Designing a minibinder against a Pseudomonas thioesterase

The binder covers an exposed β-strand edge on a Pseudomonas thioesterase, along with a neighbouring helix and an arginine-bearing patch. The strand offers backbone hydrogen bonds, and the surfaces around it mix nonpolar and charged side chains.

Target sequence: MSNLLEFRFFVEPSWMDNYGHMTATRYVTVFDDCSIKLLKFYGLGKDYQQKSNCGFFTVDLRTQFLRELKEGEPLVVTARIVEVGHKKVITYYEMIRQSDNTLAATHAQITVHVDLQTRRSIPMPETARVTLEEALQEHSESPLPGDIFSSMLSEKS

Starting binder, 66 residues: MSRNLPLSVVLKLKTPKDYPEAVEEFLDDLEERGLGDFKSLTVKVKWDRNDGGDPSWYLDIEVELR

Predicted starting complex, target first:
């Protein structure tokens, strides 16, 4: 039914703050890990980096913390492509507590394709862009919250 | 009009890959100081190639508290 990527986690004991809730840094770390997994799923992970000497760098992100999470809670993070440009990709993630399907956090991210030798942004190869555009089309069949990205979407190139 | 002033910092990075650790340190410091009831986090990594010999990546971190 879902055409989005899904990544599953359990809230680990080591992720807790002094109040017994998942620390903000762990929300961010989980989302960052999901962004890496998304690129790997589309063939743009470490193997791509080694073959092309290019990679994707985060240049903008926004995380919203909506609910506290406790140790042992099962999580799913949905991940989707929202926009594909010549040099950049905008992705969106939702962290859902599976016990009651509560939205615990949201995350939006802009990554830029970079030549690792020169450290300059460059257009991605057409094959990579087509792959991501096909994924974007597939993901667009699921509804996207309308107001979360307004400032980020206005910054697209 | 807003009465909520976000907590923010601008940091210099040697590489954009360092941004997660820098964000972690900033957020951990805020939590240790009792300022950890976060509503949202915004991070921008600015890439600027300076011909004048001080090229750097700048990390703008902004946290909104509840």
């Amino acid at each position: 039914m879902s055409n989005l990527l899904e990544f599953r986690f359990f809230v680990e004991p080591s992720w807790m703050d002094n109040y017994g809730h998942m620390t903000a840094t762990r929300y961010v770390t989980v989302f960052d890990d999901c962004s890496i997994k998304l690129l790997k799923f589309y063939g743009l992970g470490k193997d791509y980096q080694q073959k092309s000497n290019c990679g994707f760098f985060t240049v903008d992100l926004r995380t919203q913390f909506l609910r506290e999470l406790k140790e042992g809670e099962p999580l799913v993070v949905t991940a989707r492509i929202v926009e594909v440009g010549h040099k950049k990709v905008i992705t969106y993630y939702e962290m859902i507590r599976q016990s009651d399907n509560t939205l615990a956090a949201t995350h939006a991210q802009i990554t830029v394709h970079v030549d690792l030798q020169t450290r300059r942004s460059i257009p991605m190869p057409e094959t990579a862009r087509v792959t991501l555009e096909e994924a974007l089309q597939e993901h667009s069949e699921s509804p996207l919250p309308g107001d979360i990205f307004s400032s980020m979407l206005s910054e697209k190139s | 009009m807003s009465r909520n002033l976000p907590l923010s910092v601008v940091l210099k990075l040697k590489t954009p890959k360092d941004y997660p650790e820098a964000v972690e340190e900033f957020l951990d410091d805020l939590e240790e100081r009792g300022l950890g009831d976060f509503k949202s986090l915004t991070v921008k990594v600015k890439w600027d190639r300076n011909d004048g010999g001080d090229p750097s990546w700048y990390l703008d971190i902004e946290v909104e508290l509840r």

All structures and changes in binding described here are computed predictions, and none has been checked by measurement.

At the start, the binder's second strand pairs with the target's edge, with binder K39, L41, V43 and V45 making backbone hydrogen bonds to target F65, T63, L61 and V59, respectively. The binder's first helix meets target A24, T25 and D32, while binder W47 and R49 reach the patch around target R119 and R120. Each variant is built on, and compared with, the best design so far, called the working design.

1. Is the K44→Y, R49→Q variant predicted to bind the target worse? Result: No, about equally, and neither substitution is kept. On the binder's pairing strand, K44 touches target D60 and forms a salt bridge with target E155, whereas tyrosine hydrogen-bonds to target R62 and S151. In the following loop, glutamine removes a positive charge near target R120 but finds no stable partner. The binder also sits differently, which makes the individual effects hard to separate.

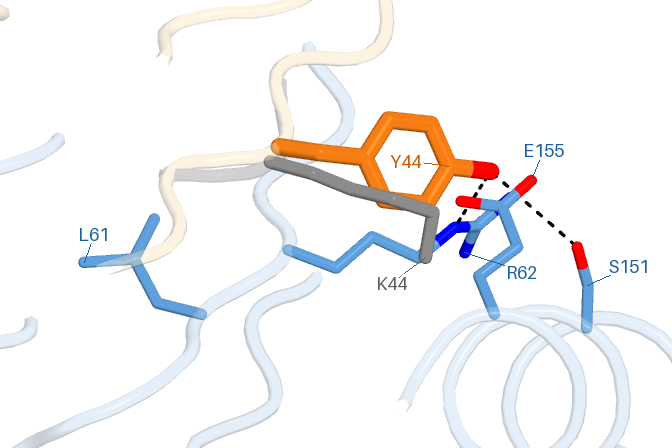
K44→Y near target L61, R62, S151 and E155, with the old binder laid onto the new pose, the old side chain gray, the new one orange and target residues blue. Throughout, dashed lines are the polar contacts of just the one model drawn; the discussion ignores those that don't recur across predictions.

2. Were the binder to carry T42→H, how would it fare? Result: Likely better, and it becomes the working design. Threonine on the pairing strand only grazes target L61 and R62. Histidine hydrogen-bonds to target D60 and rests against target R62. Its longer, polar side chain seems to suit this charged pair, outweighing a lost contact between binder S40 and target Q64.

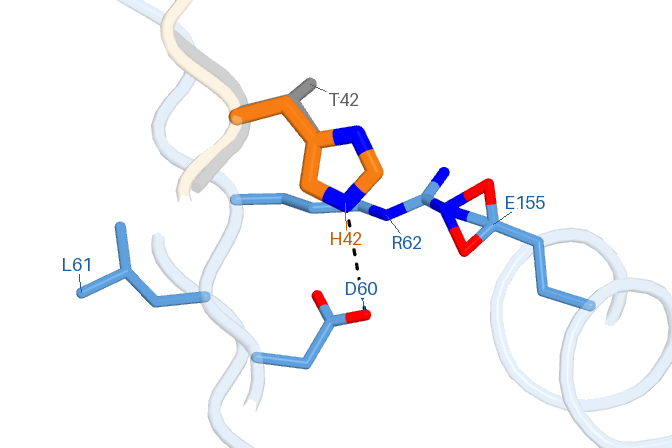
T42→H beside target D60, L61, R62 and E155.

3. Would the W47→Y variant be expected to bind less well than the working design? Result: No, about as well, and tryptophan stays. In this design, W47 on the pairing strand lies against target V59, while tyrosine meets target R119 instead. Binder P55 loses target R119, and binder L41 gains target V28. These exchanges appear to cancel.

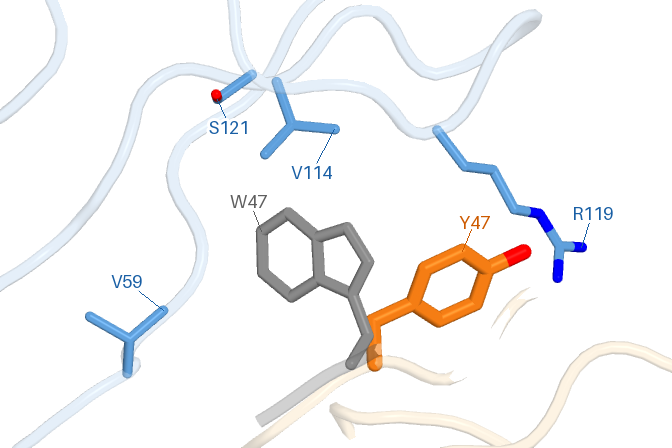
W47→Y among target V59, V114, R119 and S121.

4. Is K39→I predicted to be deleterious to binding? Result: No, it is neutral, and it is not kept. Both residues make the same backbone hydrogen bond from the pairing strand to target F65, which probably explains why the side chain matters little. Elsewhere, binder D28 gains a hydrogen bond to target T25, and binder R66 loses its bond to target F65.

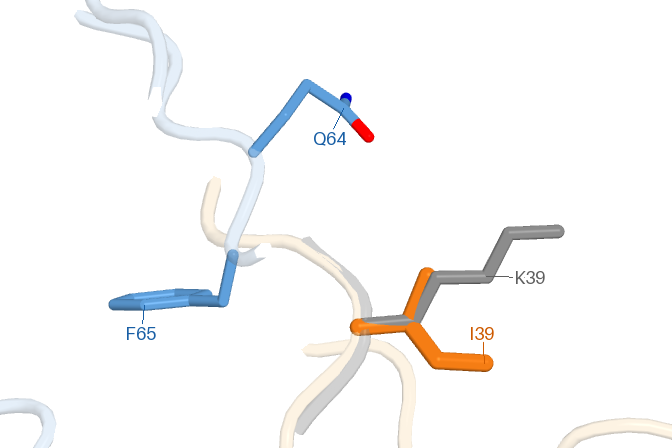
K39→I beside target Q64 and F65.

5. Is the V43→A, V45→I variant expected to bind worse? Result: No, better, and both substitutions carry forward. These strand positions keep their backbone bonds and packing with target L61 and V59, although position 45 leaves target T58. Binder K17 gains target F57 and binder Y19 settles against target D32, while binder L27 and L41 lose some packing. Shrinking one side chain and enlarging its neighbour may seat the binder better, but neither change can be credited alone.

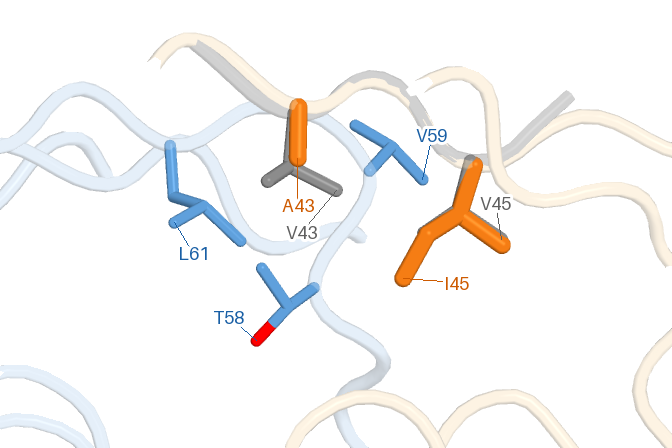
V43→A and V45→I against target T58, V59 and L61.

6. Were the binder to carry S40→E and R49→F, how would it fare? Result: Likely better, and both join the working design. On the strand, serine hardly reaches the target, whereas glutamate lies against target Q64. In the loop, phenylalanine replaces a positive charge near target R120 and packs against both R119 and R120. Aromatic rings pair well with arginine, so repulsion may give way to attraction, though the substitutions are not tested separately. Binder W47 also gains target F57 as binder W57 loses it.

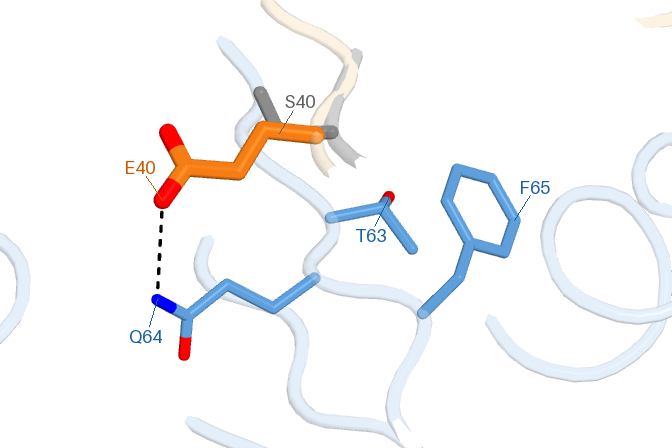
S40→E beside target T63, Q64 and F65.

7. Would the E24→D, W47→Y variant be expected to bind less well? Result: Yes, less well, and it is set aside. On the binder's helix, the shorter acid still touches target T25. Binder W47 now spans target F57, V114 and R119, and tyrosine retains only R119. That loss is a plausible cause, but this variant cannot exclude a cost from the aspartate.

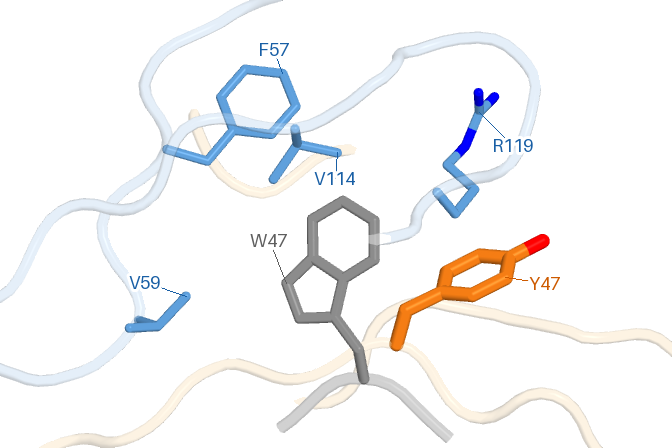
W47→Y among target F57, V59, V114 and R119.

8. Is W47→Y alone predicted to be deleterious in the current working design? Result: Yes, deleterious, so tryptophan stays. Tyrosine again gives up target F57 and V114, and binder F49 and P55 both lose target R119. The same substitution is neutral in variant 3, where tryptophan touches only target V59. The larger ring seems to matter once its surroundings let it bridge this patch.

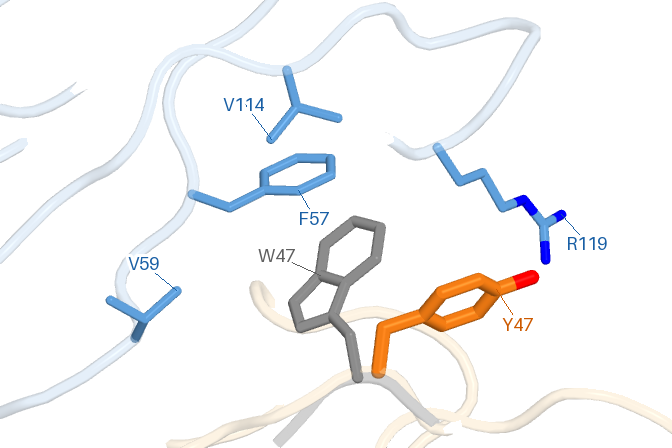
W47→Y with target F57, V59, V114 and R119.

9. Is the P20→L, W47→Y variant predicted to bind worse? Result: Yes, worse, and it is dropped. On the binder's helix, leucine keeps proline's contact with target D32 and adds target T29. Tyrosine, however, loses tryptophan's partners and merely brushes target V59 and V112. Extra packing by binder L41 apparently fails to compensate.

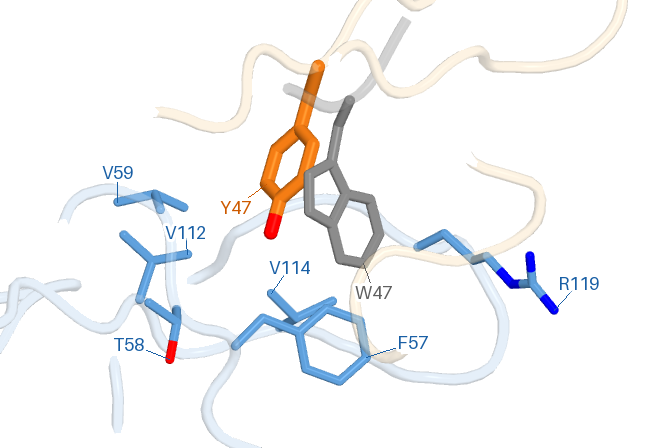
W47→Y near target F57, T58, V59, V112, V114 and R119.

10. Were the binder to carry I45→F and F49→V, how would it fare? Result: Likely worse, so the working design stands. Phenylalanine on the strand holds target V59 but loses target T58. Valine in the loop leaves target R119 and scarcely reaches R120, and binder W47 loses target F57 and R119. Looser packing around the arginine patch may outweigh a new salt bridge from binder E40 to target R62, and either substitution could be responsible.

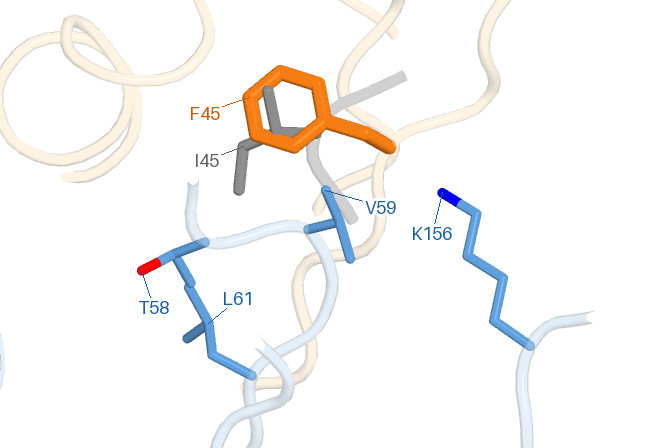
I45→F near target T58, V59, L61 and K156.

11. Would the V23→I, W47→Y, S56→I variant be expected to bind less well? Result: Yes, far less well, and it is discarded. Helix position 23 touches target V28 before and after, and position 56, on the binder's third strand, has no lasting target contact either way. Tyrosine loses target F57, V114 and R119, and binder F49 also leaves R119. This disengagement probably contributes, though the contacts do not show how the other substitutions deepen the loss.

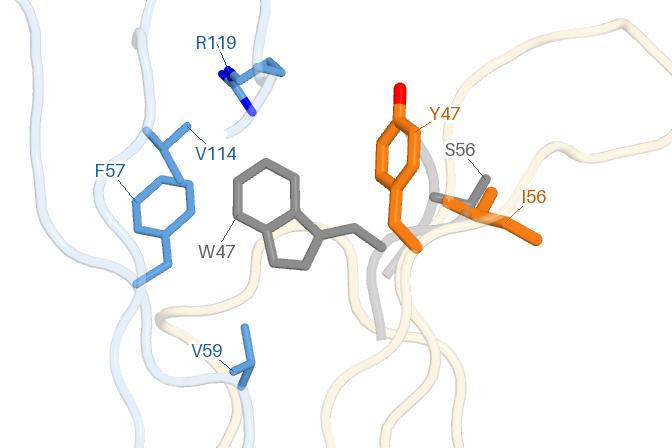
W47→Y and S56→I with target F57, V59, V114 and R119.

12. Is the pair Y19→N and A43→R predicted to be deleterious? Result: Yes, severely, and neither is kept. Y19 on the binder's helix hydrogen-bonds to target D32 and lies against target T58 and L61, while A43 on the strand also meets L61. The variant cannot be placed reliably on the target, so its contacts are unknown. Asparagine may be too short to replace tyrosine, and arginine may be too bulky and charged for alanine's place.

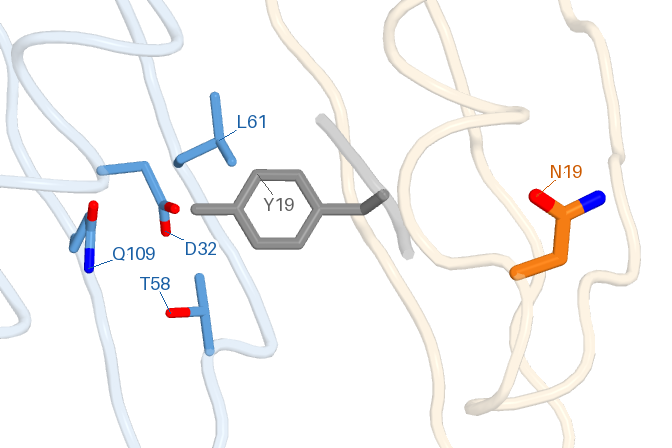
Y19→N near target D32, T58, L61 and Q109, with the variant laid onto the earlier design's pose.

13. Is the F38→L, A43→V variant expected to bind worse? Result: Yes, far worse, and it is set aside. Leucine in the loop still meets target A24 and F65, and valine on the strand keeps the backbone bond and packing with target L61. The binder's helix gains hydrogen bonds, but its P20 and V23 lose target D32 and V28. These contacts do not explain so large a drop, especially as the starting design also has V43.

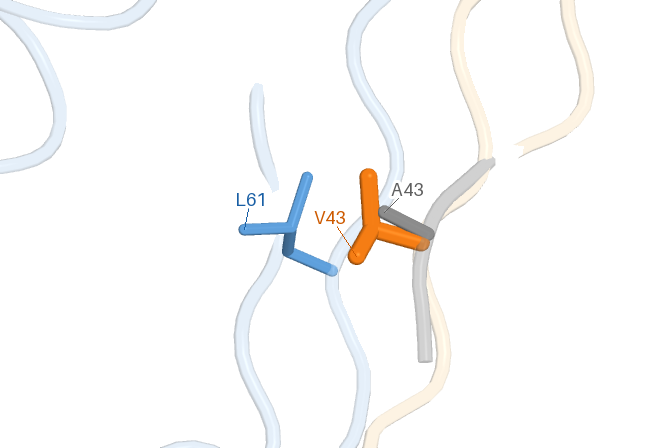
A43→V against target L61.

14. Were the binder to carry V23→A, L41→A and R66→K, how would it fare? Result: Likely far worse, and none is kept. In the working design, helix residue V23 touches target V28, strand residue L41 lies against target F65, and the terminal R66 hydrogen-bonds to the backbone of that F65. No dependable bound arrangement emerges for the variant. The alanines may hollow out the nonpolar interface or the binder's own core, but no single substitution can be blamed.

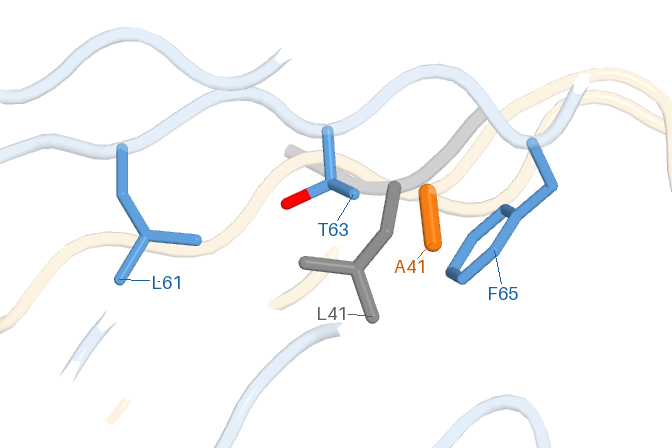
L41→A near target L61, T63 and F65, with the variant laid onto the earlier design's pose.

15. Would the P20→L variant be expected to bind less well? Result: Yes, less well, so proline stays. Both residues touch target D32 from the binder's helix. Binder V23 loses target V28, while binder E24, D28 and E40 gain polar contacts with target T29, T25 and R62. With these neighbours, leucine may disturb helix packing more than the polar contacts repay.

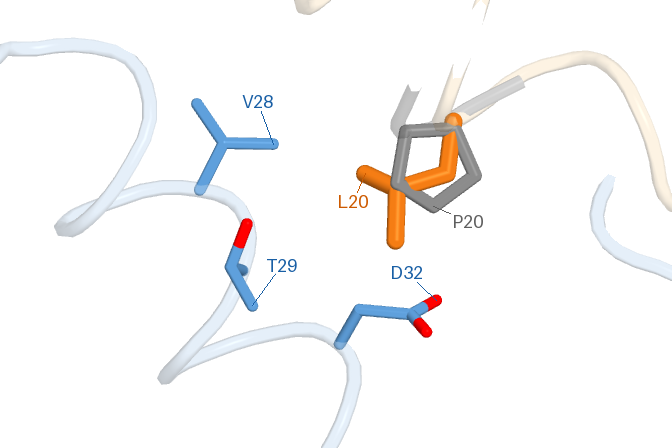
P20→L beside target V28, T29 and D32.

16. Is the combination P20→L, V23→I and L27→F predicted to be deleterious? Result: No, it is advantageous, and all three helix substitutions are kept. Binder L20 reaches target V28 as well as D32, while I23 leaves V28 and only skims target L61. Binder F27 keeps target A24 and T25 and adds target F65. Binder L41 gains target V28 and L61, and binder Y19 adds a hydrogen bond to target T58. Since P20→L alone is unfavourable, the gain appears to depend on one or both companions, perhaps through repacking of the whole helix face.

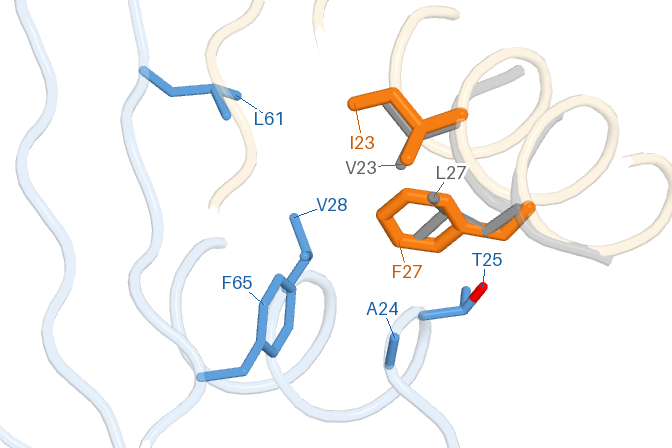
L27→F and V23→I with target A24, T25, V28, L61 and F65.

The best design overall is variant 16, which carries P20→L, V23→I, L27→F, S40→E, T42→H, V43→A, V45→I and R49→F. It is predicted to bind far better than the start, and its interface is modelled with confidence.

Final sequence: MSRNLPLSVVLKLKTPKDYLEAIEEFFDDLEERGLGDFKELHAKIKWDFNDGGDPSWYLDIEVELR

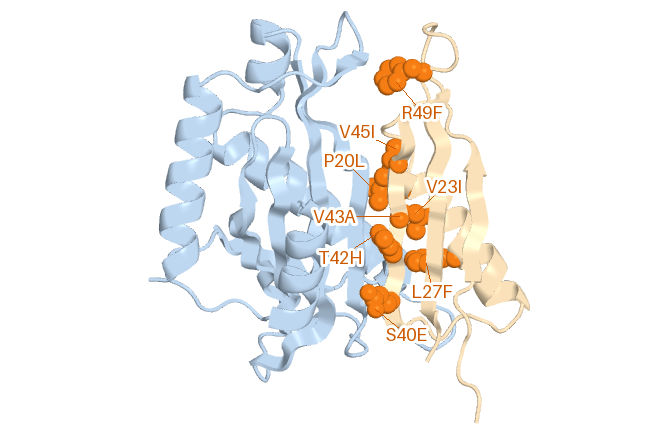
The final complex, with the target pale blue, the binder pale orange and side chains that differ from the start as orange spheres.

For this target, the predictions favor a binder strand paired along target V59 to F65 through binder positions 39, 41, 43 and 45. The preferred strand has leucine at 41, histidine at 42 facing target D60 and R62, and a small alanine at 43 together with isoleucine at 45. Position 39 accepts lysine or isoleucine. Toward target F57, V114, R119 and R120, they favor large aromatics: binder W47 and F49, the latter introduced alongside E40. On the binder's helix, they favor Y19 bonded to target D32, and the nonpolar set L20, I23 and F27 taken together.

The predictions argue against tyrosine at binder position 47 once tryptophan bridges its patch, and against P20→L on its own. They also disfavor the combinations that shrink binder Y19, F38, L41 or F49, several of which add bulk at 43 or 45. A substitution's predicted value here depends on its neighbours, so it is worth reassessing whenever they change.